# Redesigning a nanobody against a putative leucine-rich repeat domain

The target is a putative leucine-rich repeat domain, L domain-like protein, from Pentapetalae.

Target sequence: MFICFRQREFVYLEALKDSWQNIPPNWVGSDPCGDKWDGISCNDLRVTSITLLNINLTGELSGDIGQLSELQVLDLSYNKGLKGSLTQEIGKLKKLLHL

Starting nanobody, numbered sequentially: DVQLVESGGGLVQAGGSLRVSCAASGRTFLLQTMGWFRQAPGKEREFVAAINAVIETTYYADSVKGRFTISRDSAKNTVYLQMNSLKPEDTAVYYCAASRWFNTRTPSLQDDYNYWGQGTQVTVSS

Backbone model:
């Protein structure tokens, strides 16, 4: 059974936020694009940008980030507690900004 | 947090041009969108233009398409609204607005904007 793009992207984004501490307090609900999550930009139902600079984000960057296939920008700079390395999944992103 | 300060308003004759600016300061790295709204006396505030702060796509109200241009200088955290071919009905207080999130479907919804400037008066004389 295929989850629609909105539901699929929520599943992947939820997995990411579950691996993190100090996420924005308004990351509630099940629709990042409809529930106006801080740091999220969307093209309609698809997440295109995640920018969470310097919010003391802690945890790991999982490979689920690569499943956000419309993602153009990922900027998690200046989060000293954030661990993880670039994975093959991140290499699939079209316009990833470097730190 | 984030502060927005508009400048560049004034009096201009119909057919003329004017550029207004909005400088953002504070935690500007939180911003996904910046835009302009305007309010004429006795009317509701209305959308004018917006720009996505990350990929710089632009959006315009139908009433200003072809006459107004929004642009951004990322190094200065400043957005501009170049207003050409001005008409008396463009007379309004112009407000800068910014948001910590963005959706291409709803660039014009003022309730989606988290931060607002004090406004700058633009008056177009006939």
């Amino acid at each position: 059974m295929f989850i629609c793009f909105r539901q699929r992207e929520f599943v992947y984004l939820e997995a990411l936020k579950d691996s993190w501490q100090n996420i924005p307090p308004n990351w509630v609900g099940s629709d990042p694009c409809g529930d106006k999550w801080d740091g999220i930009s969307c093209n309609d139902l698809r997440v295109t940008s995640i920018t969470l600079l310097n919010i003391n984000l802690t945890g790991e960057l999982s490979g689920d980030i690569g499943q956000l296939s419309e993602l153009q920008v990922l900027d998690l700079s200046y989060n000293k507690g954030l661990k993880g390395s670039l994975t093959q999944e991140i290499g699939k992103l079209k316009k990833l900004l470097h730190l | 947090d984030v502060q927005l300060v508009e400048s560049g308003g004034g009096l201009v004759q119909a057919g003329g041009s004017l550029r207004v600016s909005c400088a953002a300061s504070g935690r500007t790295f939180l911003l996904q969108t910046m835009g302009w709204f305007r309010q004429a006396p006795g009317k509701e505030r209305e959308f004018v233009a917006a720009i996505n702060a990350v990929i710089e796509t632009t959006y315009y109200a139908d009433s200003v398409k072809g006459r107004f241009t929004i642009s951004r200088d990322s190094a200065k955290n400043t957005v501009y609204l170049q207003m050409n071919s001005l008409k008396p009905e463009d007379t309004a207080v112009y407000y800068c607005a910014a948001s910590r999130w963005f959706n291409t479907r709803t660039p014009s919804l003022q309730d989606d904007y988290n931060y607002w400037g004090q406004g700058t008066q633009v008056t177009v004389s006939s």

All structures and binding effects here come from computational prediction, not laboratory measurement.

## CDR1 and CDR3 around target Gly39

Trial 1 makes Q32N/D112E in the starting nanobody. Its Gln32, in CDR1, rests against target Gly39 and hydrogen-bonds to target Ser41 and Thr51, while its Asp112, in CDR3, forms a salt bridge with target Lys36. The predicted change in binding is an increase, so this becomes the template, the best design so far. Both replacements keep the same chemistry and partners. A shorter amide or longer acid may fit more comfortably, but the contacts don't explain the gain.

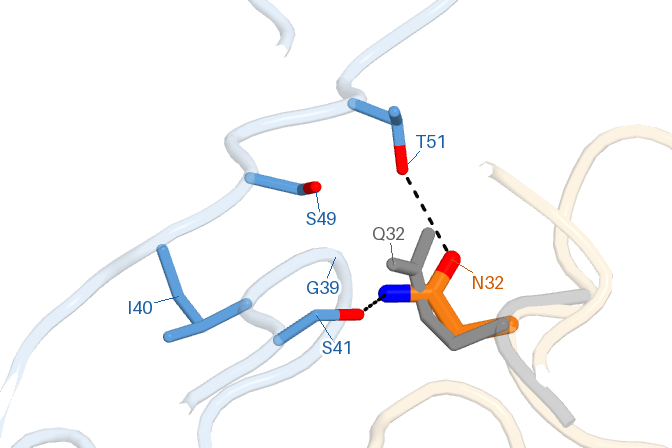
Q32N near target Gly39, Ser41 and Thr51, with the old side chain gray, the new one orange and target residues blue. Dashes in these pictures mark polar contacts in a single prediction; the text goes by what most predictions agree on, which may be fewer bonds.

Trial 2 is N32P/N52D/R100Y/F102I. Besides Asn32, it replaces CDR2's Asn52, which grazes target Ser41, and two CDR3 residues. Arg100 salt-bridges target Asp38 and pairs backbones with target Gly39; Phe102 pairs backbones with target Ile40 and Cys42 and leans on Ser41. Predicted affinity drops sharply, and the template stays. No reliable pose emerges. Losing an amide, a charge and a ring together leaves several plausible causes.

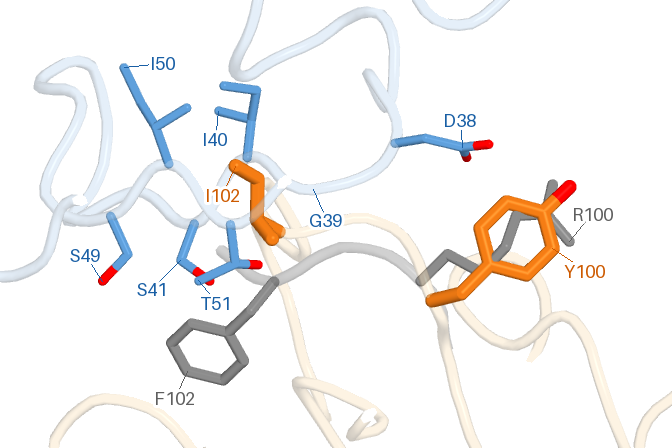
F102I and R100Y overlaid on the template's pose, near target Asp38, Gly39, Ile40 and Ser41.

Trial 3, R100I/E112D, alters the binder's salt-bridge partners for target Asp38 and Lys36. Versus the template, it is predicted to bind far worse and is dropped, with no dependable placement. Asp112 already reached Lys36 in the starting design, so I suspect Ile100, whose uncharged, branched side chain is a poor match for an aspartate.

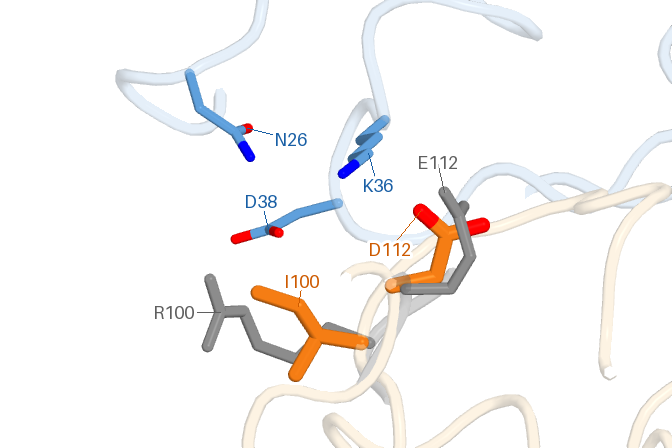
R100I and E112D overlaid on the template's pose, near target Lys36 and Asp38.

## CDR2 and the target's strands

Trial 4 tries N52Y/I55Q at the CDR2 fringe, where Asn52 brushes target Ser41 and Ile55 brushes target Ser49, Gln72 and Val73. With these changes, the nanobody is expected to bind much less strongly, so neither is kept. Its position becomes uncertain. Light contact need not mean spare room: tyrosine may crowd the site, or glutamine may remove useful hydrophobic cover.

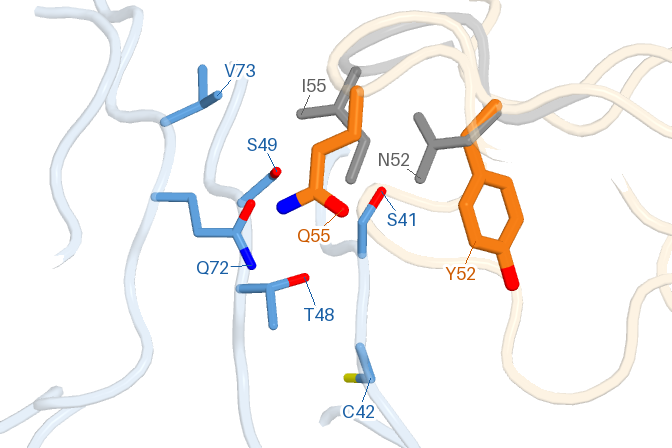
I55Q and N52Y overlaid on the template's pose, near target Ser41, Ser49, Gln72 and Val73.

Trial 5, N52F/F102M, changes two binder residues that meet target Ser41, Asn52 lightly and Phe102 closely. The computed effect is a large decrease in binding, and the template stands. No convincing complex forms. A ring at 52 may again be too bulky, while flexible methionine may replace phenylalanine's flat surface poorly.

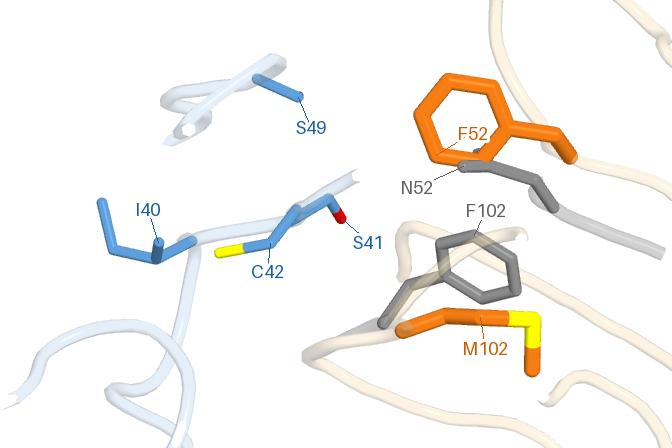
F102M and N52F near target Ile40, Ser41, Cys42 and Ser49.

Trial 6 is N32Y/V54P. Binder Asn32 hydrogen-bonds to target Ser41 and Thr51, and CDR2's Val54 sits against target Thr51 and Val73. The variant's modelled affinity falls steeply, and it is set aside without a trustworthy pose. Tyrosine probably cannot reproduce a compact amide's bonds, and proline could distort CDR2.

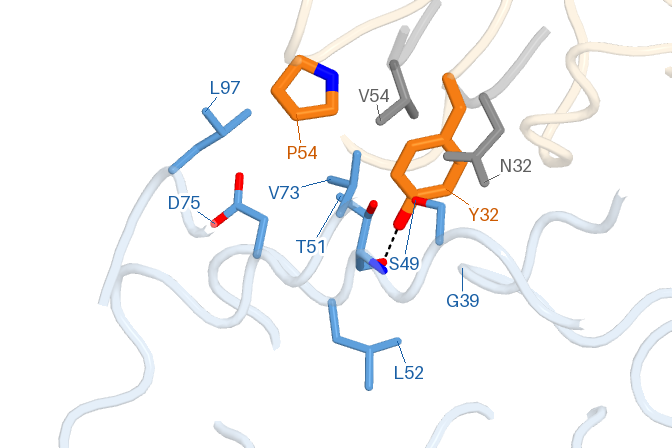
N32Y and V54P near target Gly39, Ser49, Thr51 and Val73.

## Along CDR1 and the CDR3 backbone

Trial 7 combines F29H/N32F/R100G/N103F. Binder Phe29 lies on target Leu53, Asn32 bonds to target Ser41 and Thr51, and Arg100 pairs with target Asp38. In CDR3, Asn103 hydrogen-bonds to the backbones of target Cys33 and Asp44 and nestles against Cys42. Compared with the template, predicted binding is far worse, so nothing carries forward. The pose is unresolved. Stripping so many polar side chains is a likely cause, though none can be singled out.

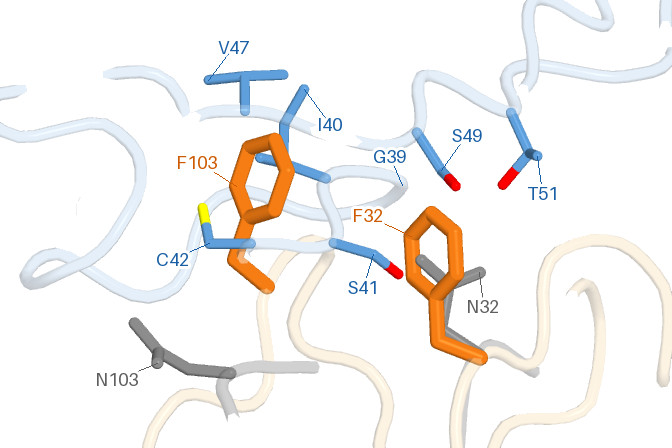
N103F and N32F overlaid on the template's pose, near target Gly39, Ser41, Cys42 and Thr51.

Trial 8, F29Y/F102Y, adds a hydroxyl to each of the binder rings resting on target Leu53 and Ser41. Changed this way, the nanobody is predicted to bind much more weakly, and the template is unchanged. No clear docking arrangement appears. A hydroxyl needs space and a polar partner, and at least one site may lack them.

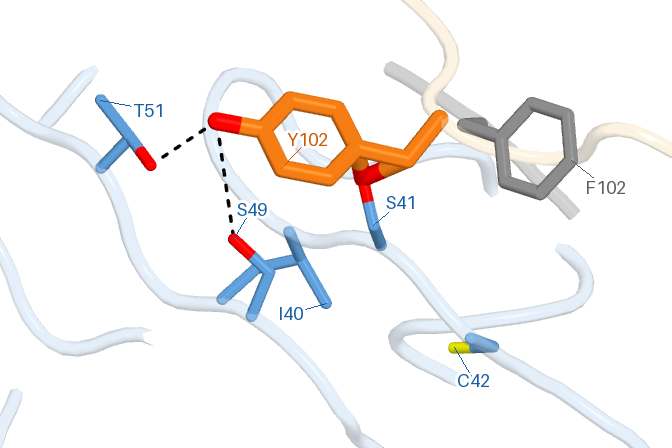
F102Y near target Ile40, Ser41, Cys42 and Thr51.

Trial 9 is N32Q/N52D/T104P/E112D. It restores the starting residues facing target Ser41 and Lys36, charges the lightly engaged binder position 52, and replaces CDR3's Thr104. That threonine pairs backbones with target Cys42 and also hydrogen-bonds to target Asn43 and the Asp44 backbone. The predicted result is a large loss of binding, and the variant is discarded, lacking a reliable pose. Proline is my main suspect, since it has neither a backbone NH nor a hydroxyl to offer.

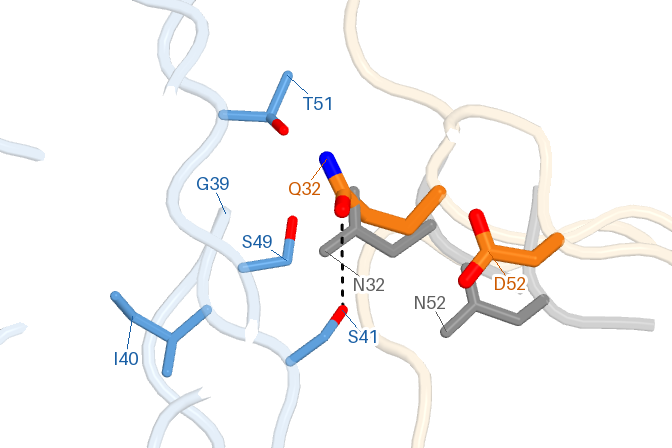
N32Q and N52D near target Gly39, Ser41 and Thr51.

Trial 10, W101M/E112D, concerns two CDR3 neighbors of target Lys36: Trp101 lies against it and Glu112 balances its charge. Computed affinity decreases greatly, so the template holds. The nanobody has no settled placement. Tryptophan's broad ring may cradle the lysine better than methionine can, although the accompanying reversion prevents a clean test.

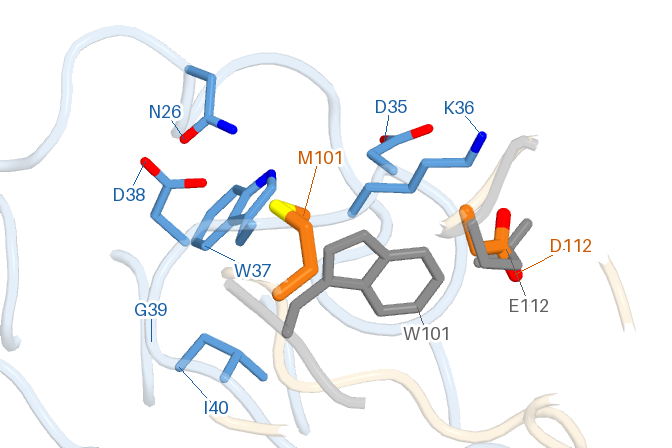
W101M and E112D overlaid on the template's pose, near target Lys36, Trp37 and Asp38.

Trial 11 makes R100I/R105L, replacing the CDR3 arginines that salt-bridge target Asp38 and Asp44. Against the template, it is predicted to bind far worse and goes no further. No credible pose is found. Hydrocarbon side chains would leave both acids without their partners, but Ile100 also featured in trial 3, so the separate cost of Leu105 is unknown.

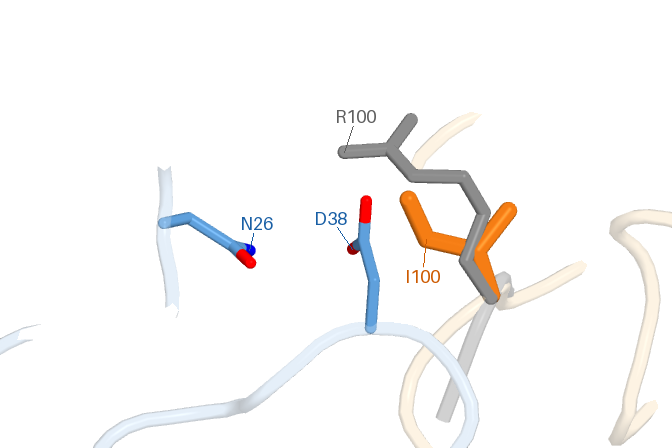
R100I overlaid on the template's pose, near target Asn26 and Asp38.

## CDR2 and the CDR1 edge

Trial 12 is N52G/N103Q. Binder Asn52 only skims target Ser41, whereas Asn103 bonds to the target backbone at Cys33 and Asp44. The changed nanobody is expected to bind much less strongly and is not retained. Its pose is uncertain. The longer amide may overshoot those backbone groups, or glycine may loosen CDR2.

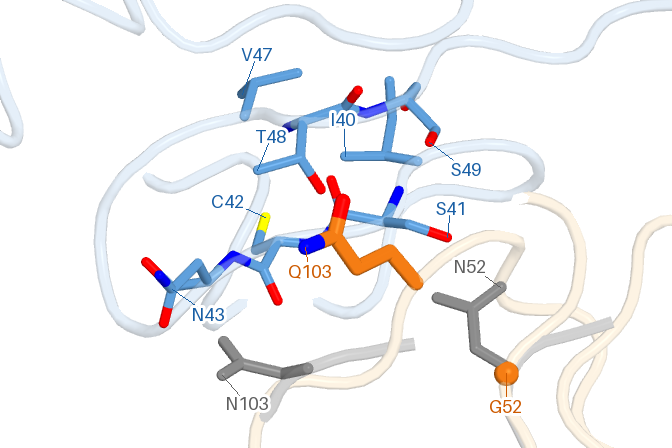
N103Q and N52G overlaid on the template's pose, near target Ser41, Cys42 and Asn43.

Trial 13, N52D/I55L, changes the CDR2 residues in slight contact with target Ser41 and with target Ser49, Gln72 and Val73. The predicted change in binding is an increase, making this the new template. Asp52 has no persistent target contact and Leu55 grazes the same patch, so the contacts leave the gain unexplained. Both preserve side-chain size, which may matter here. N52D also appeared in trials 2 and 9, so the other changes there now look more responsible.

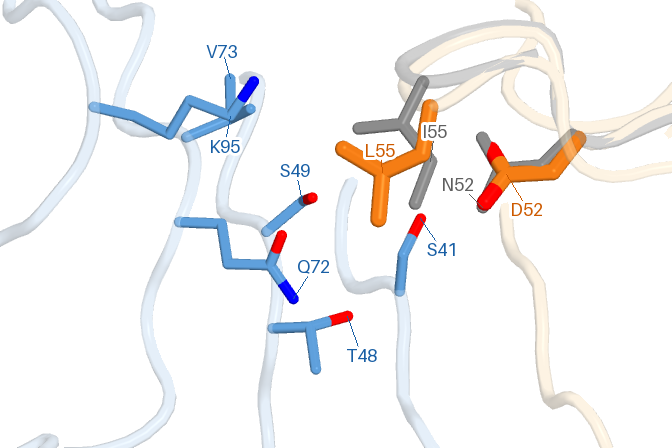
I55L and N52D near target Ser41, Ser49, Gln72 and Val73.

Trial 14 tries F29Y/L30S/T33G/P107A. Binder Phe29 lies on target Leu53 and Asn54; Leu30 and Thr33 in CDR1 and Pro107 in CDR3 have no lasting target contacts. Predicted affinity increases, and all four changes enter the template. Tyr29 keeps its partners, Ser30 adds a hydrogen bond to the target Thr51 backbone, and Gly33 and Ala107 stay unengaged.

Elsewhere, binder Asn32 gains a bond to the target Gly39 backbone, Val54 reaches target Ser49, and Trp101 reaches target Trp37. Arg100 loses its salt bridge, and Glu112 stops lying against target Lys36. The loops may have reseated to favor hydrogen bonding, though no single change earns the credit. Since Tyr29 is tolerated here, Tyr102 becomes the likelier problem in trial 8.

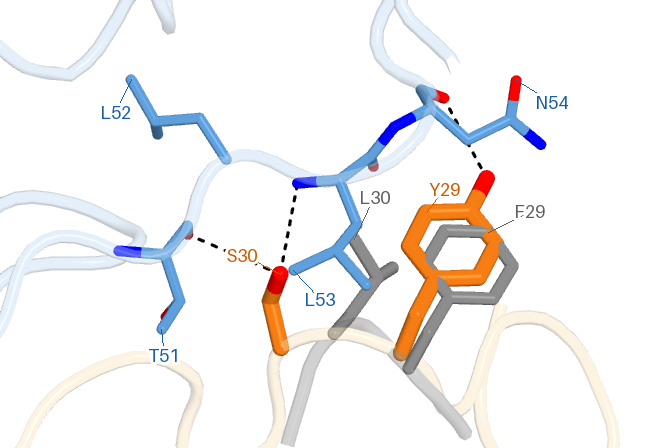
F29Y and L30S near target Thr51, Leu53 and Asn54.

## Around target Ser41 and Cys42

Trial 15 is N32S/F102N. Binder Asn32 now bonds to target Gly39, Ser41 and Thr51, while Phe102 covers Ser41 and pairs backbones with target Ile40 and Cys42. Versus the template, modelled binding is far worse, so both changes are dropped. Ser32 only grazes Ser41 and Thr51, and Asn102 keeps the backbone bonds but no longer covers Ser41. Binder Ser30 settles against target Thr51, while Val54 loses contact with Thr51 and Ser49. Backbone pairing alone apparently cannot make up for the amide's reach and the ring's packing.

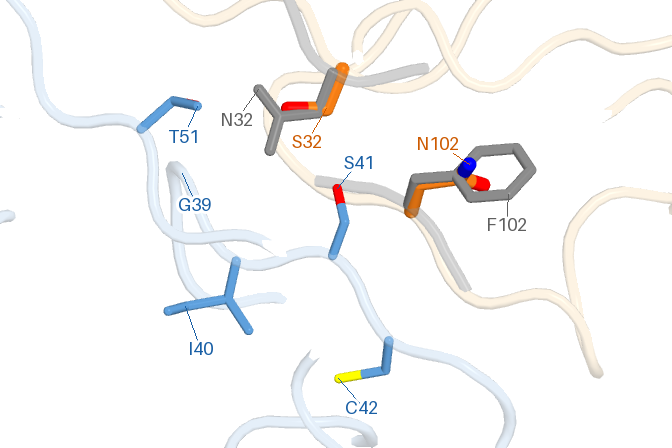
F102N and N32S near target Gly39, Ile40, Ser41, Cys42 and Thr51.

Trial 16 makes D52Q/N103A. Binder Asp52 at most brushes target Ser41, and Asn103 bonds to the backbones of target Cys33 and Asp44. With these changes, the nanobody is predicted to bind less strongly, and the template stays. Gln52 now packs against and hydrogen-bonds to Ser41, but Ala103 only skims target Cys33 and Cys42. Binder Arg100 regains its salt bridge, and Leu55 and Arg105 add packing, while Ser30 loses its bond and Val54 slips off target Ser49 and Thr51. The losses, including Asn103's bonds, seem to outweigh the new contacts.

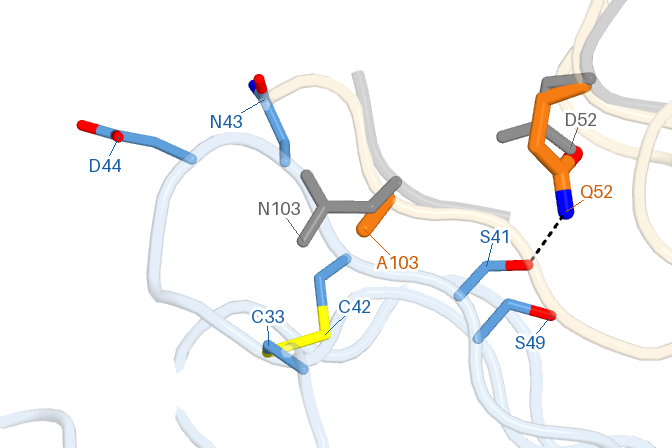
N103A and D52Q near target Cys33, Ser41, Cys42 and Asp44.

## What the target wants from a binder

The best design comes from trial 14 and carries F29Y/L30S/Q32N/T33G/N52D/I55L/P107A/D112E. It is predicted to bind far better than the start, with a confidently modelled interface.

Final sequence: DVQLVESGGGLVQAGGSLRVSCAASGRTYSLNGMGWFRQAPGKEREFVAAIDAVLETTYYADSVKGRFTISRDSAKNTVYLQMNSLKPEDTAVYYCAASRWFNTRTASLQDEYNYWGQGTQVTVSS

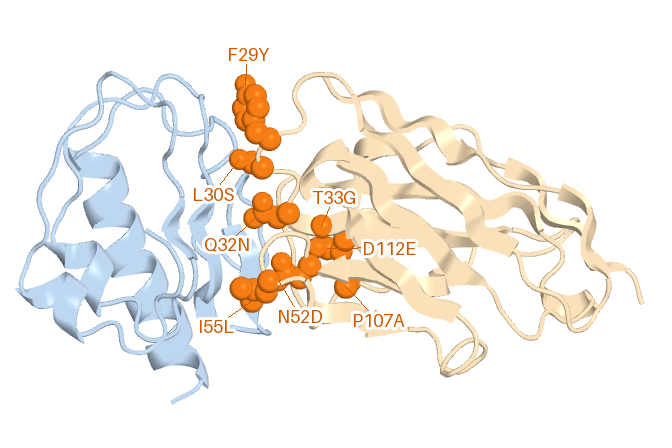
The final complex, with the target pale blue, the binder pale orange and side chains that differ from the start as orange spheres.

The predictions favor keeping binder residues 100 to 105 intact, with Arg100, Phe102 and Thr104 pairing backbones along target Gly39 to Cys42. Their side chains appear to matter too: Trp101's ring on target Lys36 and Trp37, Phe102's ring on Ser41, Asn103's short amide toward the Cys33 and Asp44 backbones, and Thr104's hydroxyl near Asn43. Binder Arg105 supplies a positive charge for target Asp44. Arg100 stays against target Asp38, though its salt bridge appears dispensable.

In CDR1, they favor an aromatic at 29 over target Leu53 and Asn54, a small polar residue at 30, and asparagine at 32 for target Gly39, Ser41 and Thr51. In CDR2, they favor a compact aspartate at 52, with hydrophobic Val54 and Leu55 near target Val73 and Gln72.

The predictions disfavor rings at binder positions 32 and 52, proline at 32, 54 or 104, and substitutions within the CDR3 core. Every trial combines changes, so these preferences are inferences. The predicted gains come from size-preserving or conservative swaps and from trimming side chains outside that core.